# A minibinder against the putative regulatory protein cbdbA43

The target was cbdbA43, a putative regulatory protein from *Dehalococcoides mccartyi*. Its site combined β-strands, flanking helices and connecting loops.

Target sequence: MFIELVHIGFGNILAMNRVIAISPPSSAPIKRIIQESRTKGFLIDMTNGRKTKAVIFTDSGHIVLAALAPETITGRLSISRGGAVKPELVDDKLEL

Starting 64-residue minibinder: GWRIKSKYEGDYFYLYIYDEDTNNLLFKFVFKRKSSKDRIFTYEFYDPYGDDEYEEEEVYVILR

Predicted starting complex, target first:
């Protein structure tokens, strides 16, 4: 597994191969997750004090806050991956 | 720490958050795909363990 690094604002860099999902911080369940992860020490705040625009779920169990909108971050991921959708997704339901 | 698991099933994406020390499930989110044209899906956001906290929200899911 290689690491894809993406700038997420203010010089912060994110390893995108660890990202599961990116959400705006507007819903009550998401705000609750932010609060709980902060209390338990699993929150990585990369906003530099600016307004949080994205909440990033990672497979390491950390929650990352960013001051870039989710579509901005995902746009950077698409460029980094070269727009790759692997052709074997259709054929991958059969493990050979 | 926390352990975050996910799976895809048809038009649904599931996100599970476990307490790594106790293996208790802390959160379960169910997202339904709203559009297929992006590699990152826009989903309705459900929290089936949260009281009256079901809201529609756009969530970008990274396909792995």
């Amino acid at each position: 597994m290689f690491i894809e690094l993406v700038h997420i604002g203010f010089g912060n860099i994110l390893a995108m191969n660890r990202v599961i999902a990116i959400s705006p911080p507007s819903s009550a369940p998401i705000k609750r997750i932010i609060q709980e992860s902060r209390t338990k020490g699993f929150l990585i705040d990369m906003t530099n004090g600016r307004k949080t625009k994205a909440v990033i779920f990672t497979d390491s169990g950390h929650i990352v806050l960013a001051a870039l909108a989710p579509e901005t971050i995902t746009g950077r991921l698409s460029i980094s991956r070269g727009g790759a959708v692997k052709p074997e997704l259709v054929d991958d339901k059969l493990e050979l | 720490g926390w352990r975050i698991k996910s799976k895809y099933e048809g038009d649904y994406f599931y996100l599970y958050i476990y307490d790594e020390d106790t293996n208790n499930l802390l959160f379960k989110f169910v997202f339904k795909r709203k559009s297929s044209k992006d590699r990152i899906f826009t989903y309705e956001f459900y929290d089936p363990y949260g009281d009256d906290e079901y809201e529609e929200e756009e969530v970008y899911v990274i396909l792995r």

On the target, strand I20–S23 led through a loop into the helix bearing P29, I33 and E36. F57, G61 and I63 provided further strand surface, and another helical stretch ran from P70 to R81. All structures and binding outcomes here were computed, and none was measured.

## Around the target's strand and loop

The starting design had no reliable pose, so no earlier contacts could be assigned for the first variant, E57F+L63V. With both substitutions in place, predicted binding rose sharply, and this became the working design. Binder F57, on strand 5, lay against target S27, P29 and I30, while binder V63 made no lasting contact. The ring plausibly suited that largely nonpolar patch better than a carboxylate, though neither substitution was tested alone.

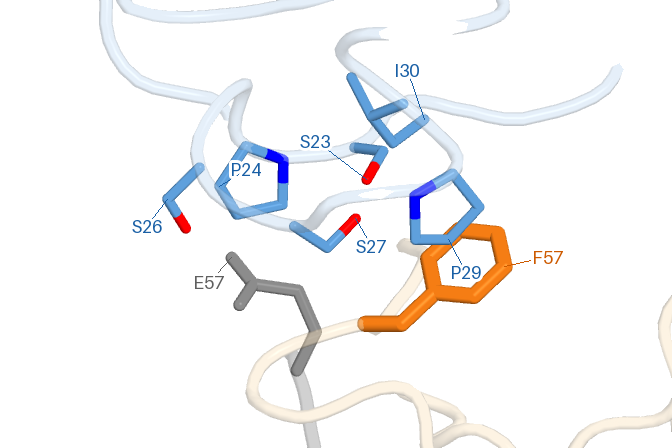
E57F beside target S23, P24, S26, S27, P29 and I30, with the old side chain gray, the new one orange and target residues blue. In every panel, a dashed line is a polar contact in that particular model; a bond that most other predictions lack is treated as absent in the text.

E56L replaced a binder loop glutamate that hydrogen-bonded to target S26. Modelled affinity was far lower than the working design's. The leucine found no steady partner, and binder F57 lost target P29. A bulky hydrophobe may have disturbed the loop leading into strand 5.

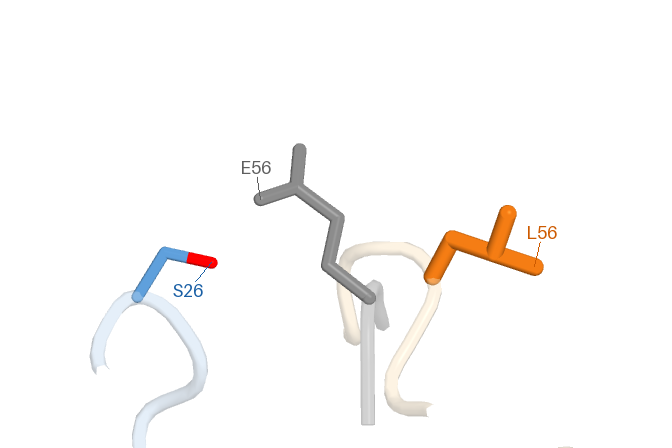
E56L beside target S26.

K7R altered a strand 1 lysine with no persistent target contact. Binding was predicted to stay about the same, and lysine was kept. Arginine likewise found no regular partner, as might be expected for a conservative change outside the interface.

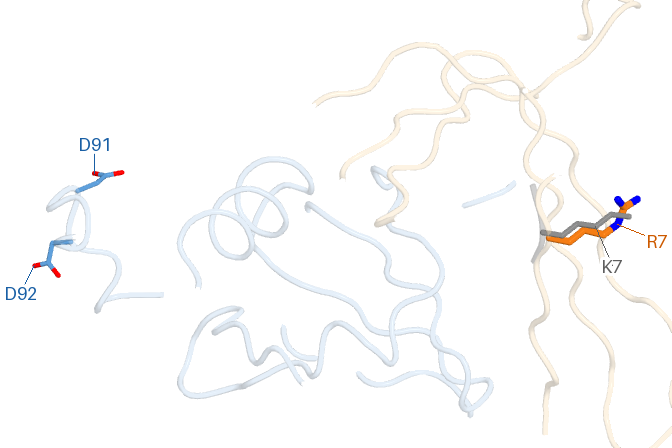
K7R with target D91 and D92.

## The helix face and the binder's periphery

F27L+F57H replaced two binder rings, the first resting on target R32 and I33, the second on target S27, P29 and I30. With this pair, computed binding fell steeply. Binder L27 touched target P29 and I33, while H57 shifted to target P24 and hydrogen-bonded to S23. Poorer nonpolar coverage of the helix was a likely cause, but the substitutions could not be separated.

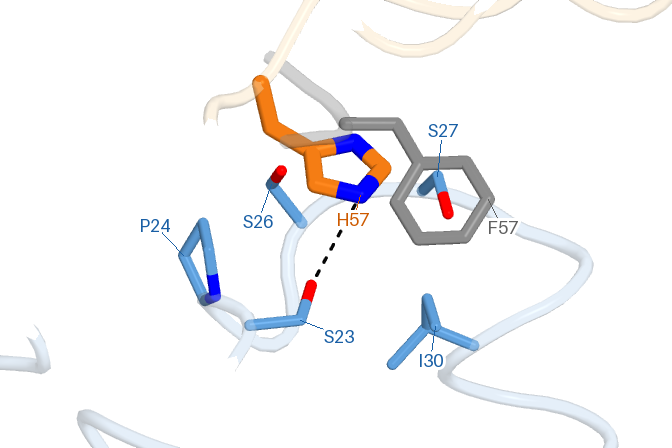
F57H near target S23, P24, S26, S27 and I30, with the old binder laid onto the new pose.

Y8F removed a hydroxyl from a strand 1 residue that had no stable hold on the target. Predicted affinity was similar to that of the working design, which was retained. Phenylalanine made no steady contact either, suggesting that the hydroxyl mattered little.

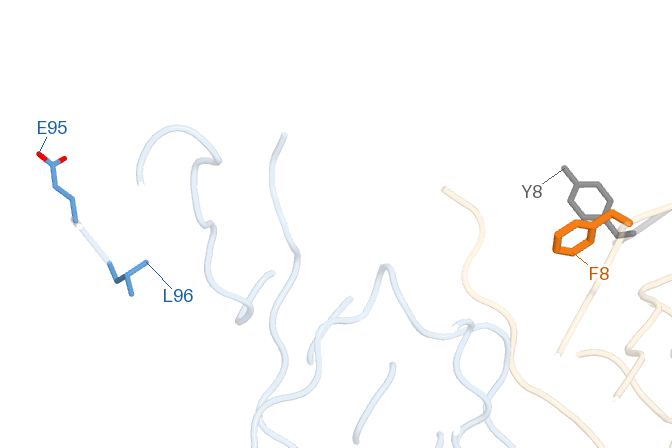
Y8F with target E95 and L96.

F27E put a charge on strand 3, where the ring had met target R32 and I33. For this variant, modelled binding deteriorated severely. The glutamate formed a salt bridge with target R32 and still touched I33, but binder Y54 and F57 both lost target P29. An ion pair apparently could not replace a broad aromatic surface against this helix.

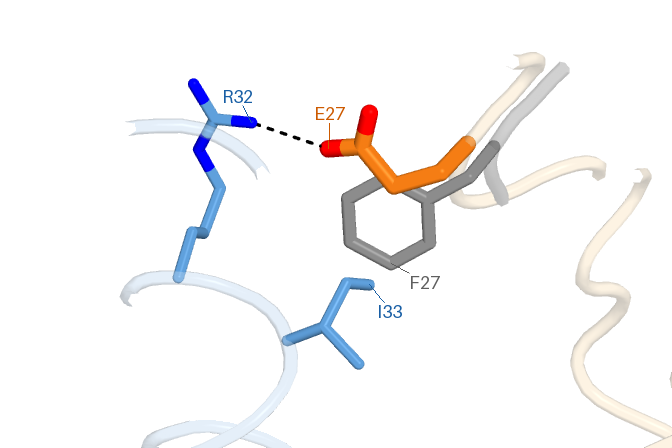
F27E beside target R32 and I33.

S6Y+I40V+E56G changed a serine that grazed target I20, an isoleucine on target T74 and the glutamate bonded to target S26. With all three in place, predicted binding stayed level, and none was carried forward. Binder Y6 packed against target I20, V40 kept target T74, and G56 only brushed target S27. Unless the other changes compensated, the S26 hydrogen bond was dispensable, so the earlier E56L penalty more likely came from leucine itself.

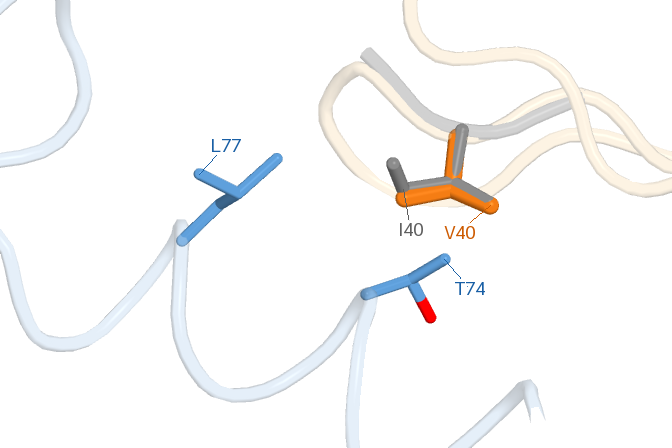
I40V beside target T74 and L77.

## The pocket by target G61 and the strand pairing

In W2Y+I40F+R64S, the original tryptophan sat among target I33, E36, S37, F42, G61 and I63, the isoleucine touched target T74, and the arginine target N17. Computed affinity was lower than the working design's. Binder Y2 kept most of the pocket and hydrogen-bonded to target E36 and the backbones of S37 and G61. Binder F40 lost steady contact, and S64 merely skimmed target R81. Those losses may have contributed, though no substitution was isolated.

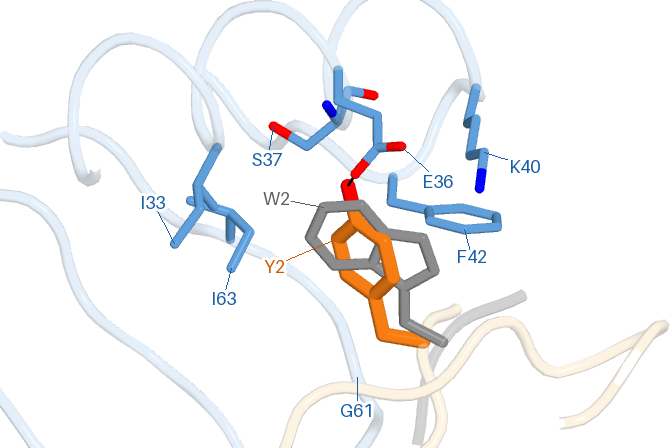
W2Y among target I33, E36, S37, K40, F42, G61 and I63.

Y8L+V59I+R64Q replaced a tyrosine with no regular partner, a strand 5 valine on target A21 and the arginine on target N17. Binding was expected to weaken for this variant. Binder L8 remained unengaged, I59 reached target A21 and S23, and Q64 grazed target E4. Binder E58 lost its backbone hydrogen bond to target S23, so the larger neighbour perhaps nudged the strand, although the other changes could also have been responsible.

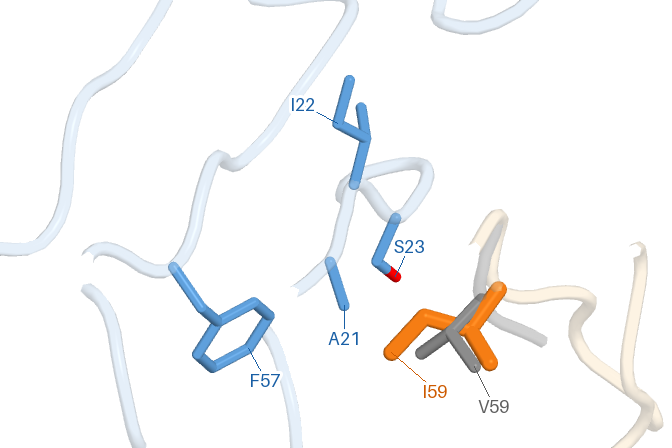
V59I beside target A21, I22, S23 and F57.

S6Y+Y8R+F57S changed the serine near target I20, the same unengaged tyrosine and the ring on target S27, P29 and I30. With these substitutions, modelled binding fell. Binder Y6 again met target I20, R8 found no lasting partner, and S57 scarcely reached target P24. Since S6Y and a change at position 8 had each appeared in neutral variants, losing the ring was the likeliest cause.

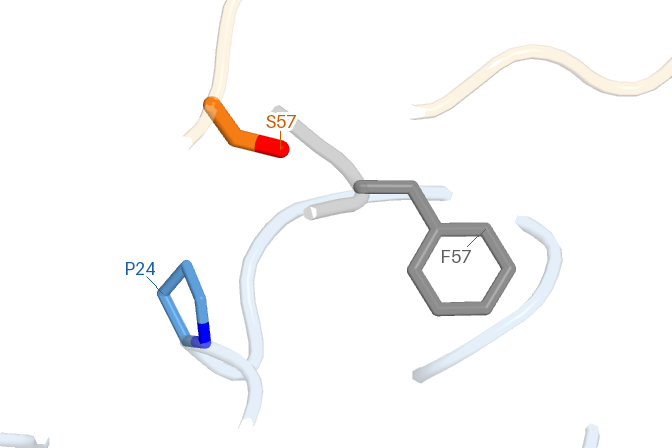
F57S near target P24, with the old binder laid onto the new pose.

F13I+L26W+E58Y involved a strand 2 ring on target A21, a strand 3 leucine grazing target K40, and a strand 5 glutamate contacting target S23 and P24. Predicted affinity was far below the working design's. Binder W26 lay against target E36 and K40, and Y58 kept the old contacts while adding a hydrogen bond to target E71. However, binder I13 lost steady contact, and W2 lost packing against target I33 and S37. The gains may have come at the expense of more valuable packing.

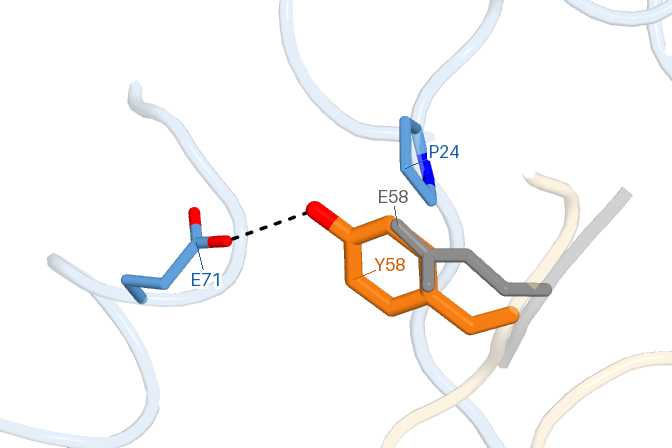
E58Y beside target P24 and E71.

W2L alone replaced the binder loop tryptophan lodged between the target's I33–S37 helical stretch and F42, G61 and I63. For this variant, computed binding deteriorated greatly. Leucine reached only target F42 and G61, and binder strand 5 also lost contacts. It was probably too short to span the pocket as an aromatic ring could.

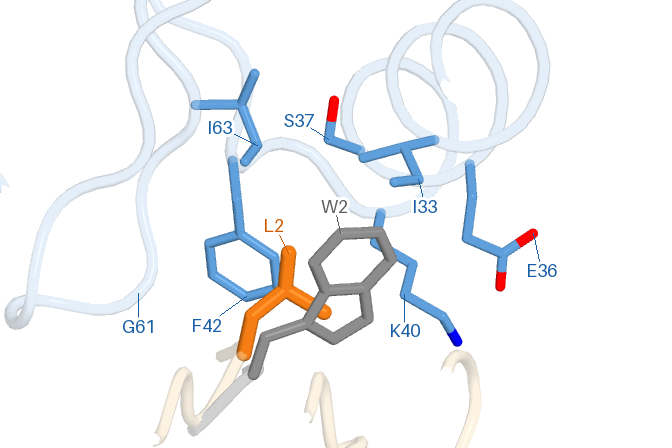
W2L among target I33, E36, S37, K40, F42, G61 and I63.

F57N+Y60M removed two strand 5 rings. Binder F57 had covered target S27, P29 and I30, while Y60 had paired backbones with target I22, packed against I22, P24, P70 and E71, and hydrogen-bonded to E71. With both replaced, predicted binding dropped sharply. Binder N57 moved to target P24 and S26. M60 kept the backbone pairing and touched target P70, E71 and T74, but lost the E71 hydrogen bond. Again a polar residue at position 57 had left the nonpolar patch, though either substitution could have been costly.

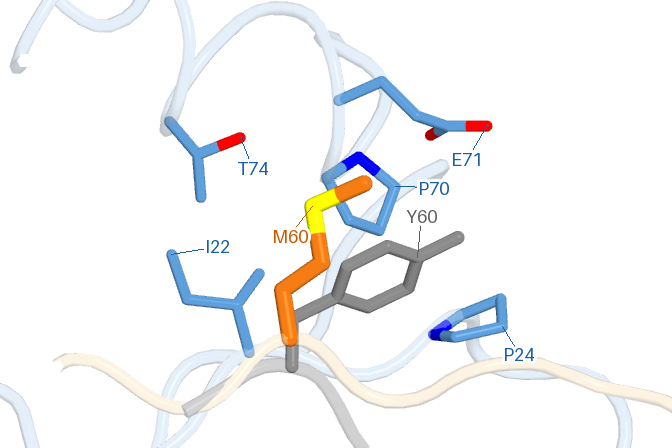
Y60M beside target I22, P24, P70, E71 and T74.

## The sheet surface and target E36

I4N+I40L+R64Y changed a strand 1 isoleucine on target I20 and G61, along with the binder residues touching target T74 and N17. Modelled affinity was far lower than the working design's. No reliable pose emerged, so contacts could not explain the result. A polar amide at the hydrophobic position 4 was one plausible cause.

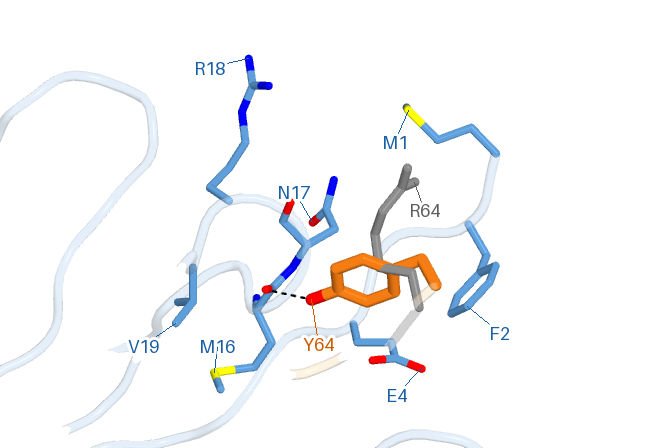
R64Y with target M1, F2, E4 and M16 through V19.

F27Y added a hydroxyl to the binder ring lying on target R32 and I33. Binding was predicted to improve, and this variant became the working design. Tyrosine stayed against target I33 and gained a hydrogen bond to E36. Unlike leucine or glutamate, it preserved the aromatic surface, and its hydroxyl probably helped by donating to the carboxylate.

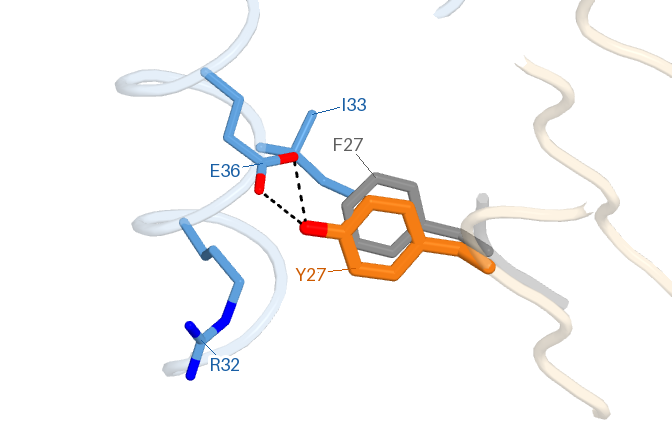
F27Y beside target R32, I33 and E36.

W2Y+G50E+R64Q changed the tryptophan among target I33, E36, S37, F42 and I63, a loop glycine without steady contact, and the arginine touching target N17 and the M16 backbone. With these in place, computed binding rose, and all were carried forward. Binder Y2 occupied the pocket, hydrogen-bonding to target E36 and, backbone to backbone, to G61. Binder E50 and Q64 had no lasting partners, while E53 gained a salt bridge to target R32. Tyrosine offered a tempting explanation, but W2Y was never isolated and had also appeared in a variant predicted to bind more weakly.

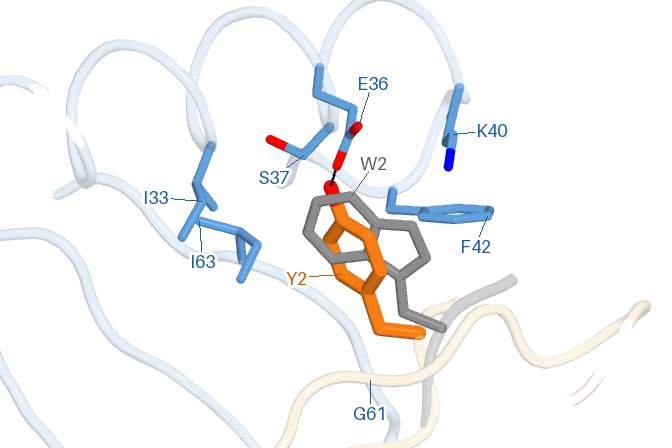
W2Y with target I33, E36, S37, K40, F42, G61 and I63.

## The whole interface

That variant was the best overall, carrying W2Y+F27Y+G50E+E57F+L63V+R64Q. It had a confidently modelled interface and far stronger predicted binding than the start.

Final sequence: GYRIKSKYEGDYFYLYIYDEDTNNLLYKFVFKRKSSKDRIFTYEFYDPYEDDEYEEFEVYVIVQ

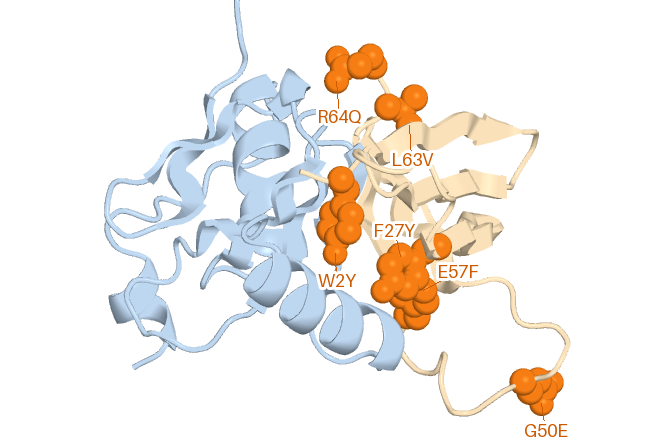
The final complex, with the target pale blue, the binder pale orange and side chains that differ from the start as orange spheres.

The predictions favored aromatic binder residues along the target's P29–S37 helical stretch: phenylalanine at 57 against target P29 and I30, tyrosine at 27 against target I33 and E36, and tyrosine or tryptophan at 2 in the pocket by target G61. The best model also kept binder Y60 paired with target I22 and bonded to E71, with hydrophobic binder I4, F13, L15, I17 and V59 covering target I20, A21 and F57.

Conservative changes at binder positions 7 and 8 made little predicted difference. The models disfavored leucine at 2 or 56, glutamate at 27, and every combination that replaced binder F57 with a polar residue. They favored new polar contacts when the aromatic and hydrophobic packing was preserved.